Start with an exposed leucine. In this computed complex it sits on a helix of the target, within reach of two leucines from the binder. Oily contacts mark the middle of the site, while charged and polar side chains surround them.

The target is a DUF4145 domain-containing protein from Marinobacter flavimaris, and the binder is a nanobody, a single antibody domain. No one has measured binding here: every structure, and every effect described, comes from a computer prediction.

Target sequence: MFMQNKDEPNRTLIRALLSGDELSMVVRSHIKVEEQVDHFLVLHVVSYKHLEKISLTFAEKCLLAVALGMDEDLIKPLSTLGNIRNKFAHKTDSELTKSDVNNFYKAFSATGKEVLQETIATNSDRPEQLARKYNDMSIREKFALMTIYLHSNIRGLVHDEVERMNALNNEGSL

Starting nanobody: QVQLVESGGGLVQPGRSLRLSCAASGYDISKALLAWYRQAPGKQRELVASILSEDIIKYADSVKGRFTISRDNGKNTVYLQMNSLKPEDTAVYYCNVGRYEYWGQGTQVTVSS

The predicted pose of the binder on its target:
Amino acid sequence: MFMQNKDEPNRTLIRALLSGDELSMVVRSHIKVEEQVDHFLVLHVVSYKHLEKISLTFAEKCLLAVALGMDEDLIKPLSTLGNIRNKFAHKTDSELTKSDVNNFYKAFSATGKEVLQETIATNSDRPEQLARKYNDMSIREKFALMTIYLHSNIRGLVHDEVERMNALNNEGSL
Amino acid sequence: QVQLVESGGGLVQPGRSLRLSCAASGYDISKALLAWYRQAPGKQRELVASILSEDIIKYADSVKGRFTISRDNGKNTVYLQMNSLKPEDTAVYYCNVGRYEYWGQGTQVTVSS
């Protein structure tokens, strides 16, 4: 559901990801997804103060998030995103390859793959809105789509937890 | 030791504005869930506003469009700008950081003609 017309923040993020070069896109994608994982952790641990002292790696943050209730089906695509980012961190002339994108796609659950396959993208380089299915998308568009799926999933959990915490405090839990 | 000190409350006429501040010490607020709650006499405490990031801000329906929550990480301070105050906004306002971890002592806001 993350590419539905009502989701303007997702459209803004995908445009920002596609507007730069591949290095910028990969680095930005990792930063944006990690930001949502960090938000999830802040809300689900009892003491934020002590979380900061642990200085977890991205991989460790993702494992902790699952231990705290994040969908474990997100571990493999999160790990794959981290691996792609590490490739770019070690070589400034790295390319985002068809293999990188295929490995990223394969990491998703069956449900995740169904959502990705049902998603329709418009080609922004054309005068008319031409809908394209996942398999017809460019390497960059496929990568951006999978990034937005991860980002939107975790962001949704963050929003749900903020609403839950606010409701509990309103019930007089001083 | 963590301390939260609210300030900026007072007695004002309807339609006026106040800005509440909550200065934190012993706790870095930069990644925390920050909130303002209020409690009127004989009523349950209610959420007024919360902020986790610039993209994750929630307001009670009764204050939307009138109140703005913000933070200054450099000053380790969270703010509540309250515009167009109404008598119904009369309450003690509390700053909250985290999941029930820390609460301020409260600051009184009284809106009376």

Numbering simply counts along each chain. The landmark is target Leu43, touched by binder Leu33 (CDR1) and Leu52 (CDR2). Nearby, binder Lys58 pairs with target Glu163, and the framework residues Tyr37 and Arg45 reach target Asn169. The starting design is the first template; each trial is compared with the template of the moment.

## Trial 1: D55H and E101S

Q: In CDR2, Asp55 lies only loosely against target Arg155 and His159. In CDR3, Glu101 hydrogen-bonds to target Ser47 and packs against it. Suppose someone swapped in D55H and E101S. Would that be a predicted upgrade for binding?

A: No, more of a wash, by the model's estimate, so the template stays. His55 remains a loose neighbor of the same two residues, while Ser101 trades Ser47 for a hydrogen bond to target Asn169. One polar contact probably stands in for another.

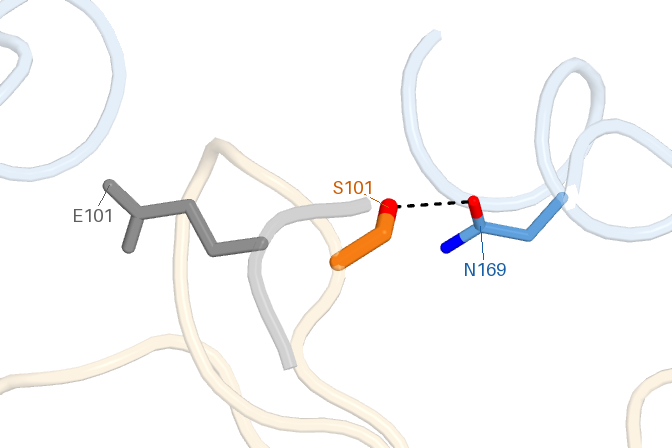
E101S beside target Asn169, with the old side chain gray, the new one orange and the target blue; the old binder is laid onto the new pose. Here and below, any dashes link polar atoms that lie close in one sampled model; a bond that most other predictions lack is treated as absent in the text.

## Trial 2: G26A, S50L and L52A

Q: Gly26 (CDR1) grazes target Lys49, and Ser50 (CDR2) sits lightly by Val162 and Asn166. Leu52 packs against His39, Val42 and Leu43. Estimate whether G26A, S50L and L52A together improve, impair or maintain predicted binding.

A: Likely impair, and by a wide margin in the prediction. The model no longer settles on a binding pose, so there are no new contacts to read. Ala52 is smaller than leucine and probably fills the oily patch less well, but three mutations share the result. The template stays.

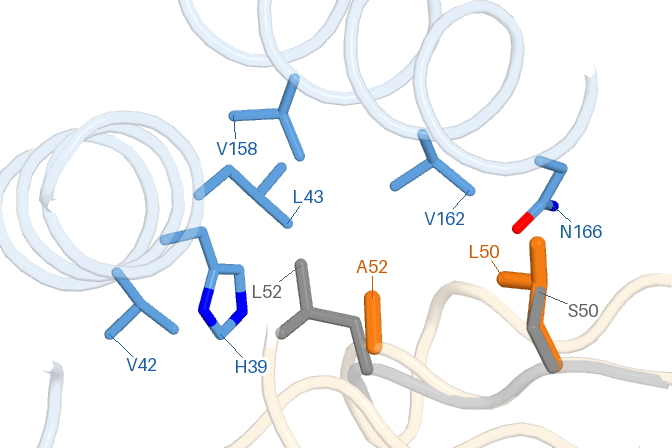
L52A and S50L near target His39, Val42, Leu43, Val158, Val162 and Asn166, with the variant laid onto the earlier pose.

## Trial 3: Y27K, L33I and S50E

Q: Tyr27 (CDR1) packs on target Lys49, Leu33 covers Leu43 and Met165, and Ser50 rests lightly near Val162 and Asn166. Could you describe how the Y27K, L33I and S50E variant is predicted to fare against the template?

A: It fares far worse in the prediction, with no dependable pose. Lys27 would bring a positive charge toward target Lys49, a plausible source of repulsion, though the mutations cannot be separated. The template is kept.

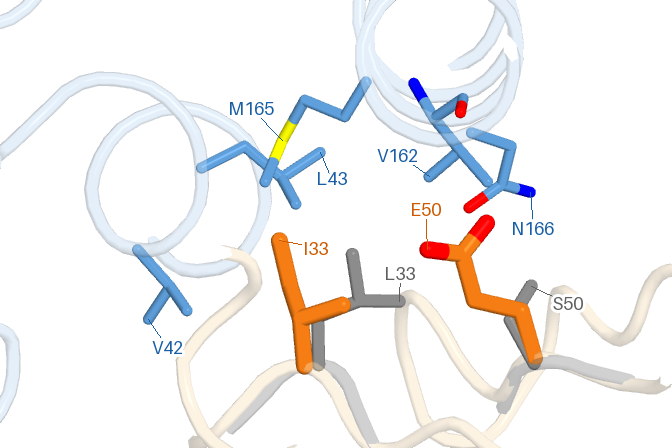
L33I and S50E near target Val42, Leu43, Val162, Met165 and Asn166, with the variant laid onto the earlier pose.

## Trial 4: D55Y and K58S

Q: Asp55 is a loose neighbor of target Arg155 and His159. Lys58, also in CDR2, hydrogen-bonds to His159, packs on Val162 and Glu163, and forms a salt bridge with Glu163. Do D55Y and K58S leave predicted binding unchanged?

A: No, predicted binding goes down, and the template holds. The binder shifts: Tyr55 now packs on target Pro9, Ser58 hydrogen-bonds to Asn166, and framework Trp103 loses Leu174. Serine is probably too short to replace lysine's packing, though D55Y may contribute too.

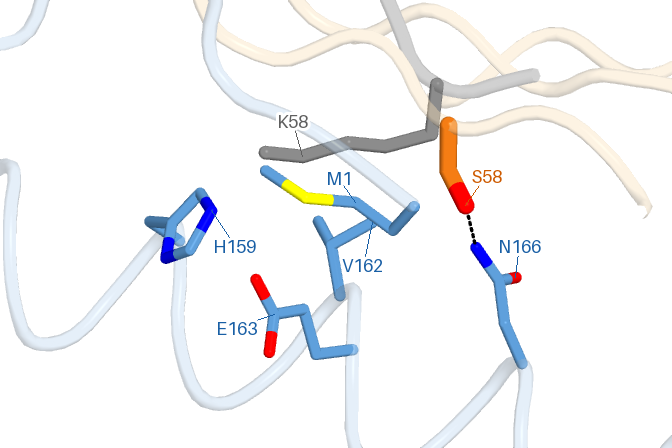
K58S with target Met1, His159, Val162, Glu163 and Asn166.

## Trial 5: D28E, K58V and N96F

Q: Asp28 (CDR1) sits near target Glu52, a like charge. Lys58 has the Glu163 salt bridge and its neighboring contacts, and Asn96 (CDR3) has no steady target contact. True or false: the D28E, K58V and N96F variant would outperform the template in predicted binding.

A: False, it would underperform badly, according to the model, which finds no reliable pose. Phe96 is far bulkier than asparagine and may not fit, but nothing here isolates it. The template is unchanged.

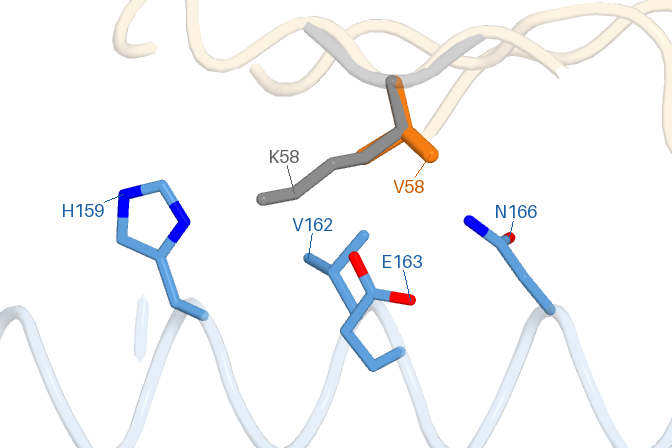
K58V near target His159, Val162, Glu163 and Asn166, with the variant laid onto the earlier pose.

## Trial 6: L33F and L52E

Q: Leu33 packs on target Leu43 and Met165, and Leu52 on His39, Val42 and Leu43. Suppose someone swapped in L33F and L52E. Would that be a predicted upgrade for binding?

A: No, a severe downgrade in the prediction, again without a trustworthy pose. Glu52 would place a negative charge against oily Val42 and Leu43, a likely mismatch, although L33F changes at the same time. The template stays.

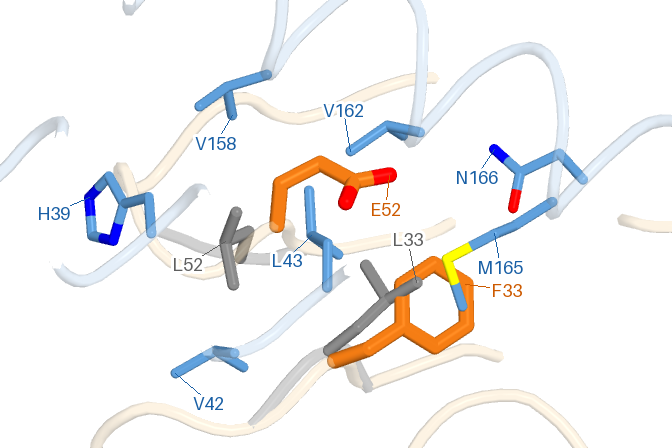
L52E and L33F near target His39, Val42, Leu43, Val158, Val162, Met165 and Asn166, with the variant laid onto the earlier pose.

## Trial 7: S50N and S53D

Q: Both serines are in CDR2. Ser50 lies lightly against target Val162 and Asn166, and Ser53 just reaches His39. Estimate whether S50N and S53D improve, impair or maintain predicted binding.

A: Likely improve, says the model, so both mutations join the template. Asn50 hydrogen-bonds to target Asn166. Asp53 packs on His39 and forms a salt bridge with Arg155, where opposite charges plausibly help. Lys58 gives up its contacts with His159 and its packing on Glu163, so the gain has a cost.

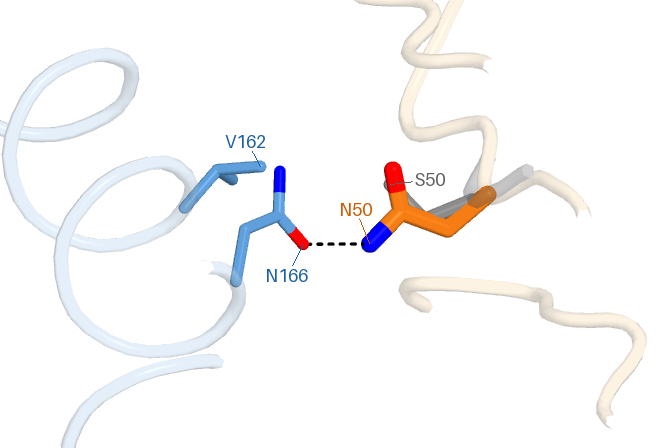
S50N with target Val162 and Asn166.

## Trial 8: L33Y and D53S

Q: Leu33 packs on target Leu43 and Met165. Asp53 packs on His39 and bridges to Arg155. Could you describe how the L33Y and D53S variant is predicted to fare against the template?

A: It fares worse in the prediction, and the template remains. Tyr33 keeps both of leucine's contacts, but Ser53 only skims His39. Uncharged serine cannot form the salt bridge, which may explain the drop. Lys31 also loses a salt bridge with target Asp38.

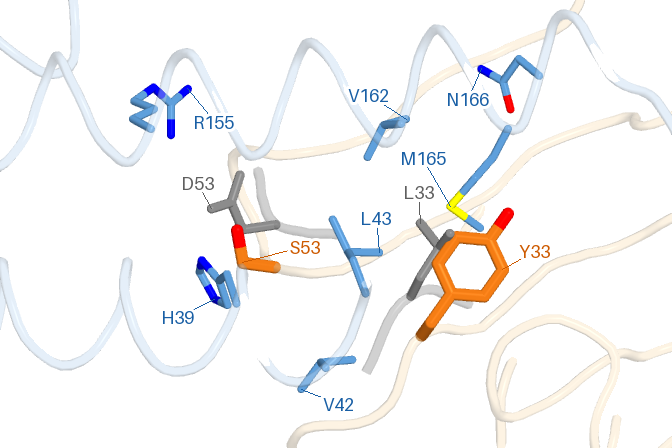
L33Y and D53S with target His39, Val42, Leu43, Arg155, Val162, Met165 and Asn166.

## Trial 9: N50G and L52A

Q: Asn50 hydrogen-bonds to target Asn166, and Leu52 packs on His39. Do N50G and L52A leave predicted binding unchanged?

A: No, predicted binding goes down sharply, and the pose cannot be trusted. Both replacements are smaller, so lost side-chain contact is the likely problem, though not which loss matters more. The template stands.

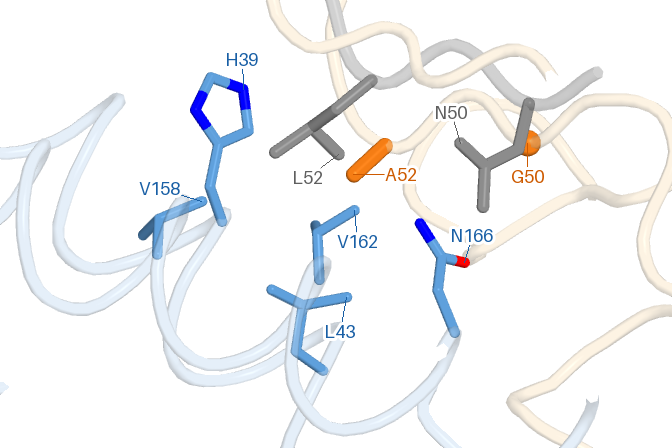
L52A and N50G with target His39, Leu43, Val158, Val162 and Asn166.

## Trial 10: K31Y, N50Y and Y100R

Q: Lys31 (CDR1) packs on and bridges to target Asp38, despite like-charged Lys61 nearby. Asn50 hydrogen-bonds to Asn166. Tyr100 (CDR3) packs on Met165, Asn169 and Leu174, with hydrogen bonds to Asn169 and the backbone of Met165. True or false: the K31Y, N50Y and Y100R variant would outperform the template in predicted binding.

A: False, it would fall far short, in the model's view, and no clear pose emerges. Tyr50 is much larger than asparagine and may crowd the interface, but the trial cannot single it out. The template stays.

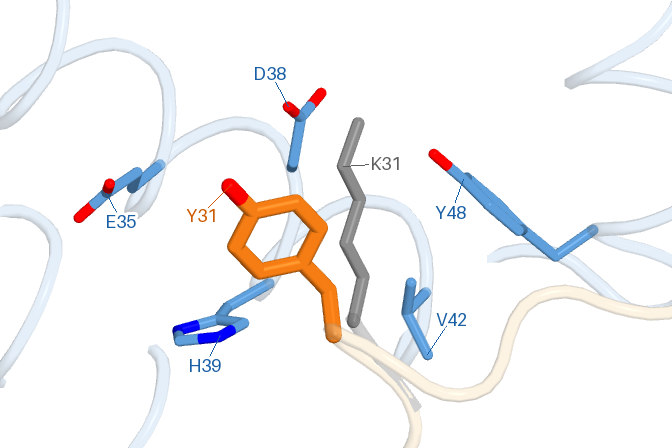
K31Y with target Glu35, Asp38, His39, Val42 and Tyr48.

## Trial 11: K31V, L52P and Y100R

Q: Here Lys31, with its Asp38 salt bridge, changes alongside Leu52, which packs on target His39, and Tyr100, with its Met165, Asn169 and Leu174 contacts. Suppose someone swapped in K31V, L52P and Y100R. Would that be a predicted upgrade for binding?

A: No, a large downgrade in the prediction, with the pose left unresolved. Val31 has no charge to pair with Asp38, one possible reason among three mutations. The template is retained.

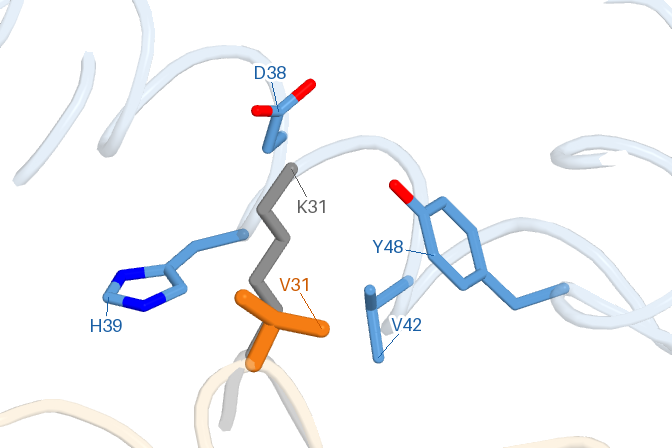
K31V near target Asp38, His39, Val42 and Tyr48, with the variant laid onto the earlier pose.

## Trial 12: D53S and Y100P

Q: Asp53 holds target His39 and Arg155, while Tyr100 holds Met165, Asn169 and Leu174. Estimate whether D53S and Y100P improve, impair or maintain predicted binding.

A: Likely impair, by the model's reckoning, so neither is adopted. Ser53 only grazes His39, and Pro100 comes just within reach of Val46. Lys31 gains a salt bridge with target Glu52, but the Arg155 bridge is gone, since serine carries no charge. That loss may matter; the share due to Pro100 is unclear.

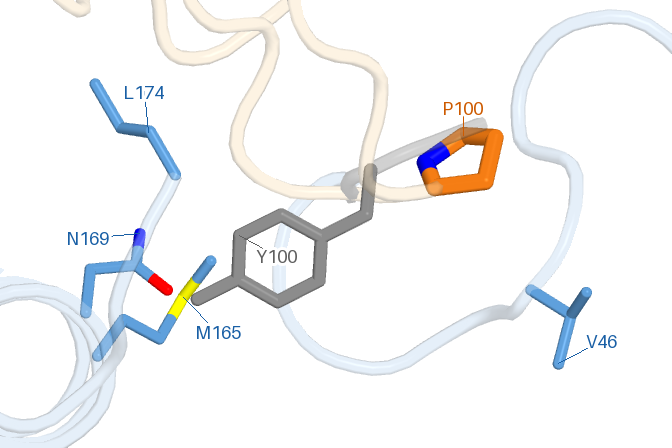
Y100P with target Val46, Met165, Asn169 and Leu174.

## Trial 13: A32L, I56L and K58I

Q: Ala32 (CDR1) just meets target Val42. In CDR2, Ile56 packs on Arg155, His159 and Val162, and Lys58 now packs on Asn166. Could you describe how the A32L, I56L and K58I variant is predicted to fare against the template?

A: It fares better in the prediction, and all three mutations enter the template. Leu32 packs on Val42 and Tyr48, Leu56 adds Val158, and Ile58 packs on Val162 and Glu163. More oily surface against the target's valines is the likely benefit, shared among the three.

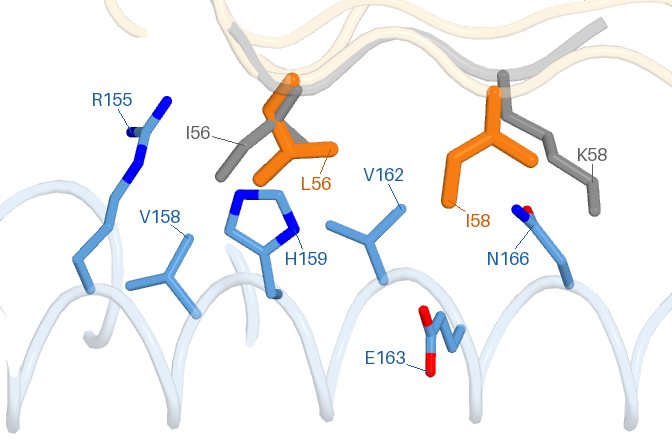
I56L and K58I with target Arg155, Val158, His159, Val162, Glu163 and Asn166.

## Trial 14: D53S, G98H and Y100P

Q: Asp53 bridges to target Arg155, Gly98 (CDR3) has no steady contact, and Tyr100 packs on Met165, Asn169 and Leu174. Do D53S, G98H and Y100P leave predicted binding unchanged?

A: No, predicted binding goes down a long way, and the template stays. The binder shifts. His98 packs on Met165, Pro100 grazes Val46, and Ser53 does the same to His39. Losing Asp53's charge may hurt, but the contacts do not account for so large a fall.

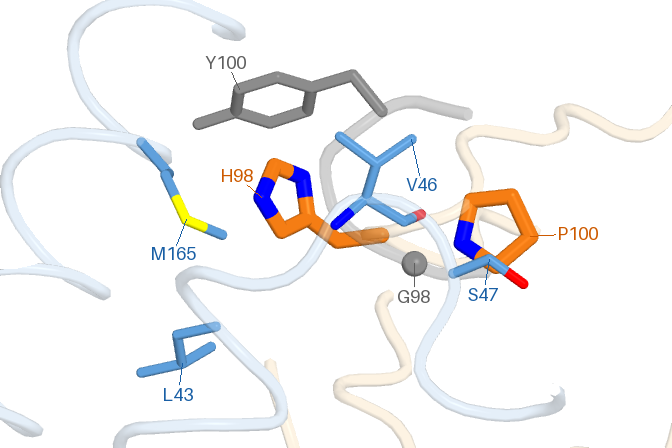
Y100P and G98H with target Leu43, Val46, Ser47 and Met165, with the old binder laid onto the new pose.

## Trial 15: L33Y and N50S

Q: Leu33 packs on target Leu43 and Met165, and Asn50 hydrogen-bonds to Asn166. True or false: the L33Y and N50S variant would outperform the template in predicted binding.

A: False, the two would roughly tie, the model suggests, so the template is unchanged. Tyr33 keeps its predecessor's contacts and adds Val162, while Ser50 has no steady contact. Tyrosine's larger surface may offset the lost hydrogen bond.

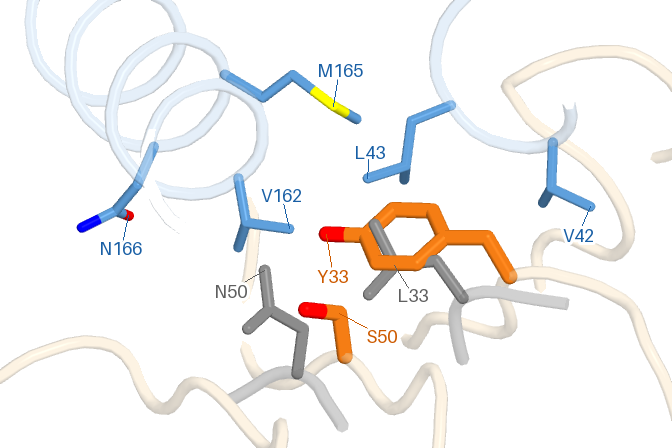
L33Y and N50S with target Val42, Leu43, Val162, Met165 and Asn166.

## Trial 16: N50S, G98H and Y100P

Q: Asn50 hydrogen-bonds to target Asn166, Gly98 has no steady contact, and Tyr100 packs on Met165, Asn169 and Leu174. Suppose someone swapped in N50S, G98H and Y100P, with Asp53 left in place. Would that be a predicted upgrade for binding?

A: Yes, an upgrade in the prediction, and all three enter the template. Ser50 keeps a hydrogen bond to Asn166. His98 packs on Met165 and hydrogen-bonds to Asn166 and Asn169, while Pro100 only brushes Val46. Histidine offers polar contacts that glycine's missing side chain cannot, a likely but unisolated gain.

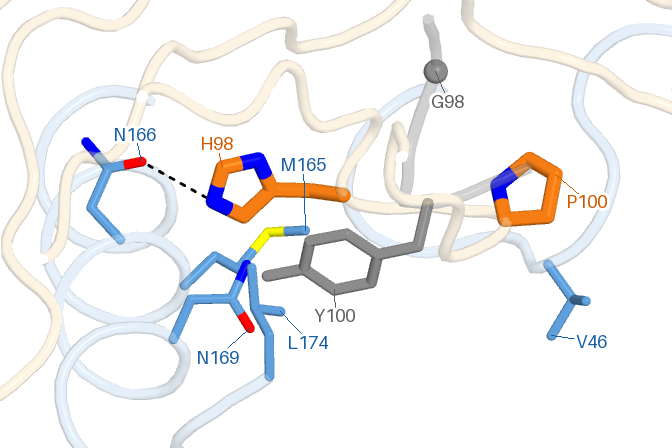
Y100P and G98H with target Val46, Met165, Asn166, Asn169 and Leu174.

## What this target wants from a binder

This last template is the best design overall, predicted to be far better than the start. It carries A32L, S53D, I56L, K58I, G98H and Y100P; position 50 is serine again.

Final nanobody: QVQLVESGGGLVQPGRSLRLSCAASGYDISKLLLAWYRQAPGKQRELVASILDEDLIIYADSVKGRFTISRDNGKNTVYLQMNSLKPEDTAVYYCNVHRPEYWGQGTQVTVSS

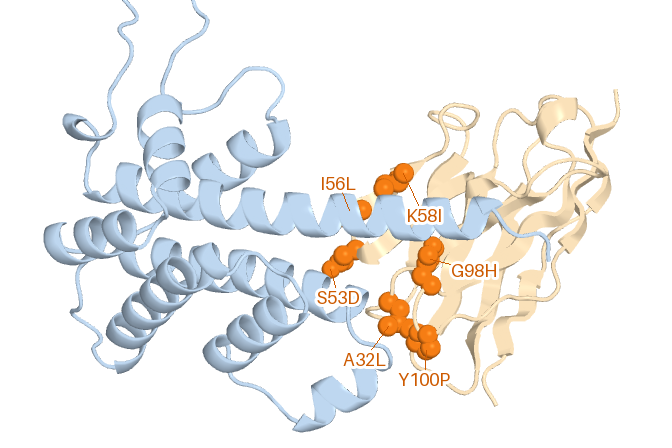
The whole final complex, with the target pale blue, the binder pale orange and the side chains that differ from the start shown as orange spheres.

The predictions favor an oily center. Leu52 meets target His39 and Leu43, and every trial replacing it, with alanine, glutamate or proline, lost a reliable pose, though always alongside other mutations. Leu33 covers Leu43, Val162 and Met165; tyrosine looks tolerable there, while isoleucine and phenylalanine appear only in failed combinations. Leu56 and Ile58 suit the Val162 side, but valine at 58 sat in a failed group, so being oily may not be enough.

Around that center, polarity and charge matter. Position 50 favors small and polar: serine or asparagine, near Asn166. Asp53 is worth keeping, since every trial with D53S did worse, never alone. In the final model it packs on His39 without the Arg155 bridge, so charge pairing may not be its whole role. Lys31 ends up paired with Glu52, and its replacements failed only in company. His98 reaches Asn166 and Asn169, and framework Tyr37 and Arg45, never mutated here, hydrogen-bond to the backbones of those same two residues.

The predictions advise against a lysine at 27, facing Lys49, and against bulky or acidic side chains at 50, with the caution that none was tried alone. Pro100 rose with His98 and Ser50 but fell in both trials with Ser53, a reminder to judge mutations by the company they keep.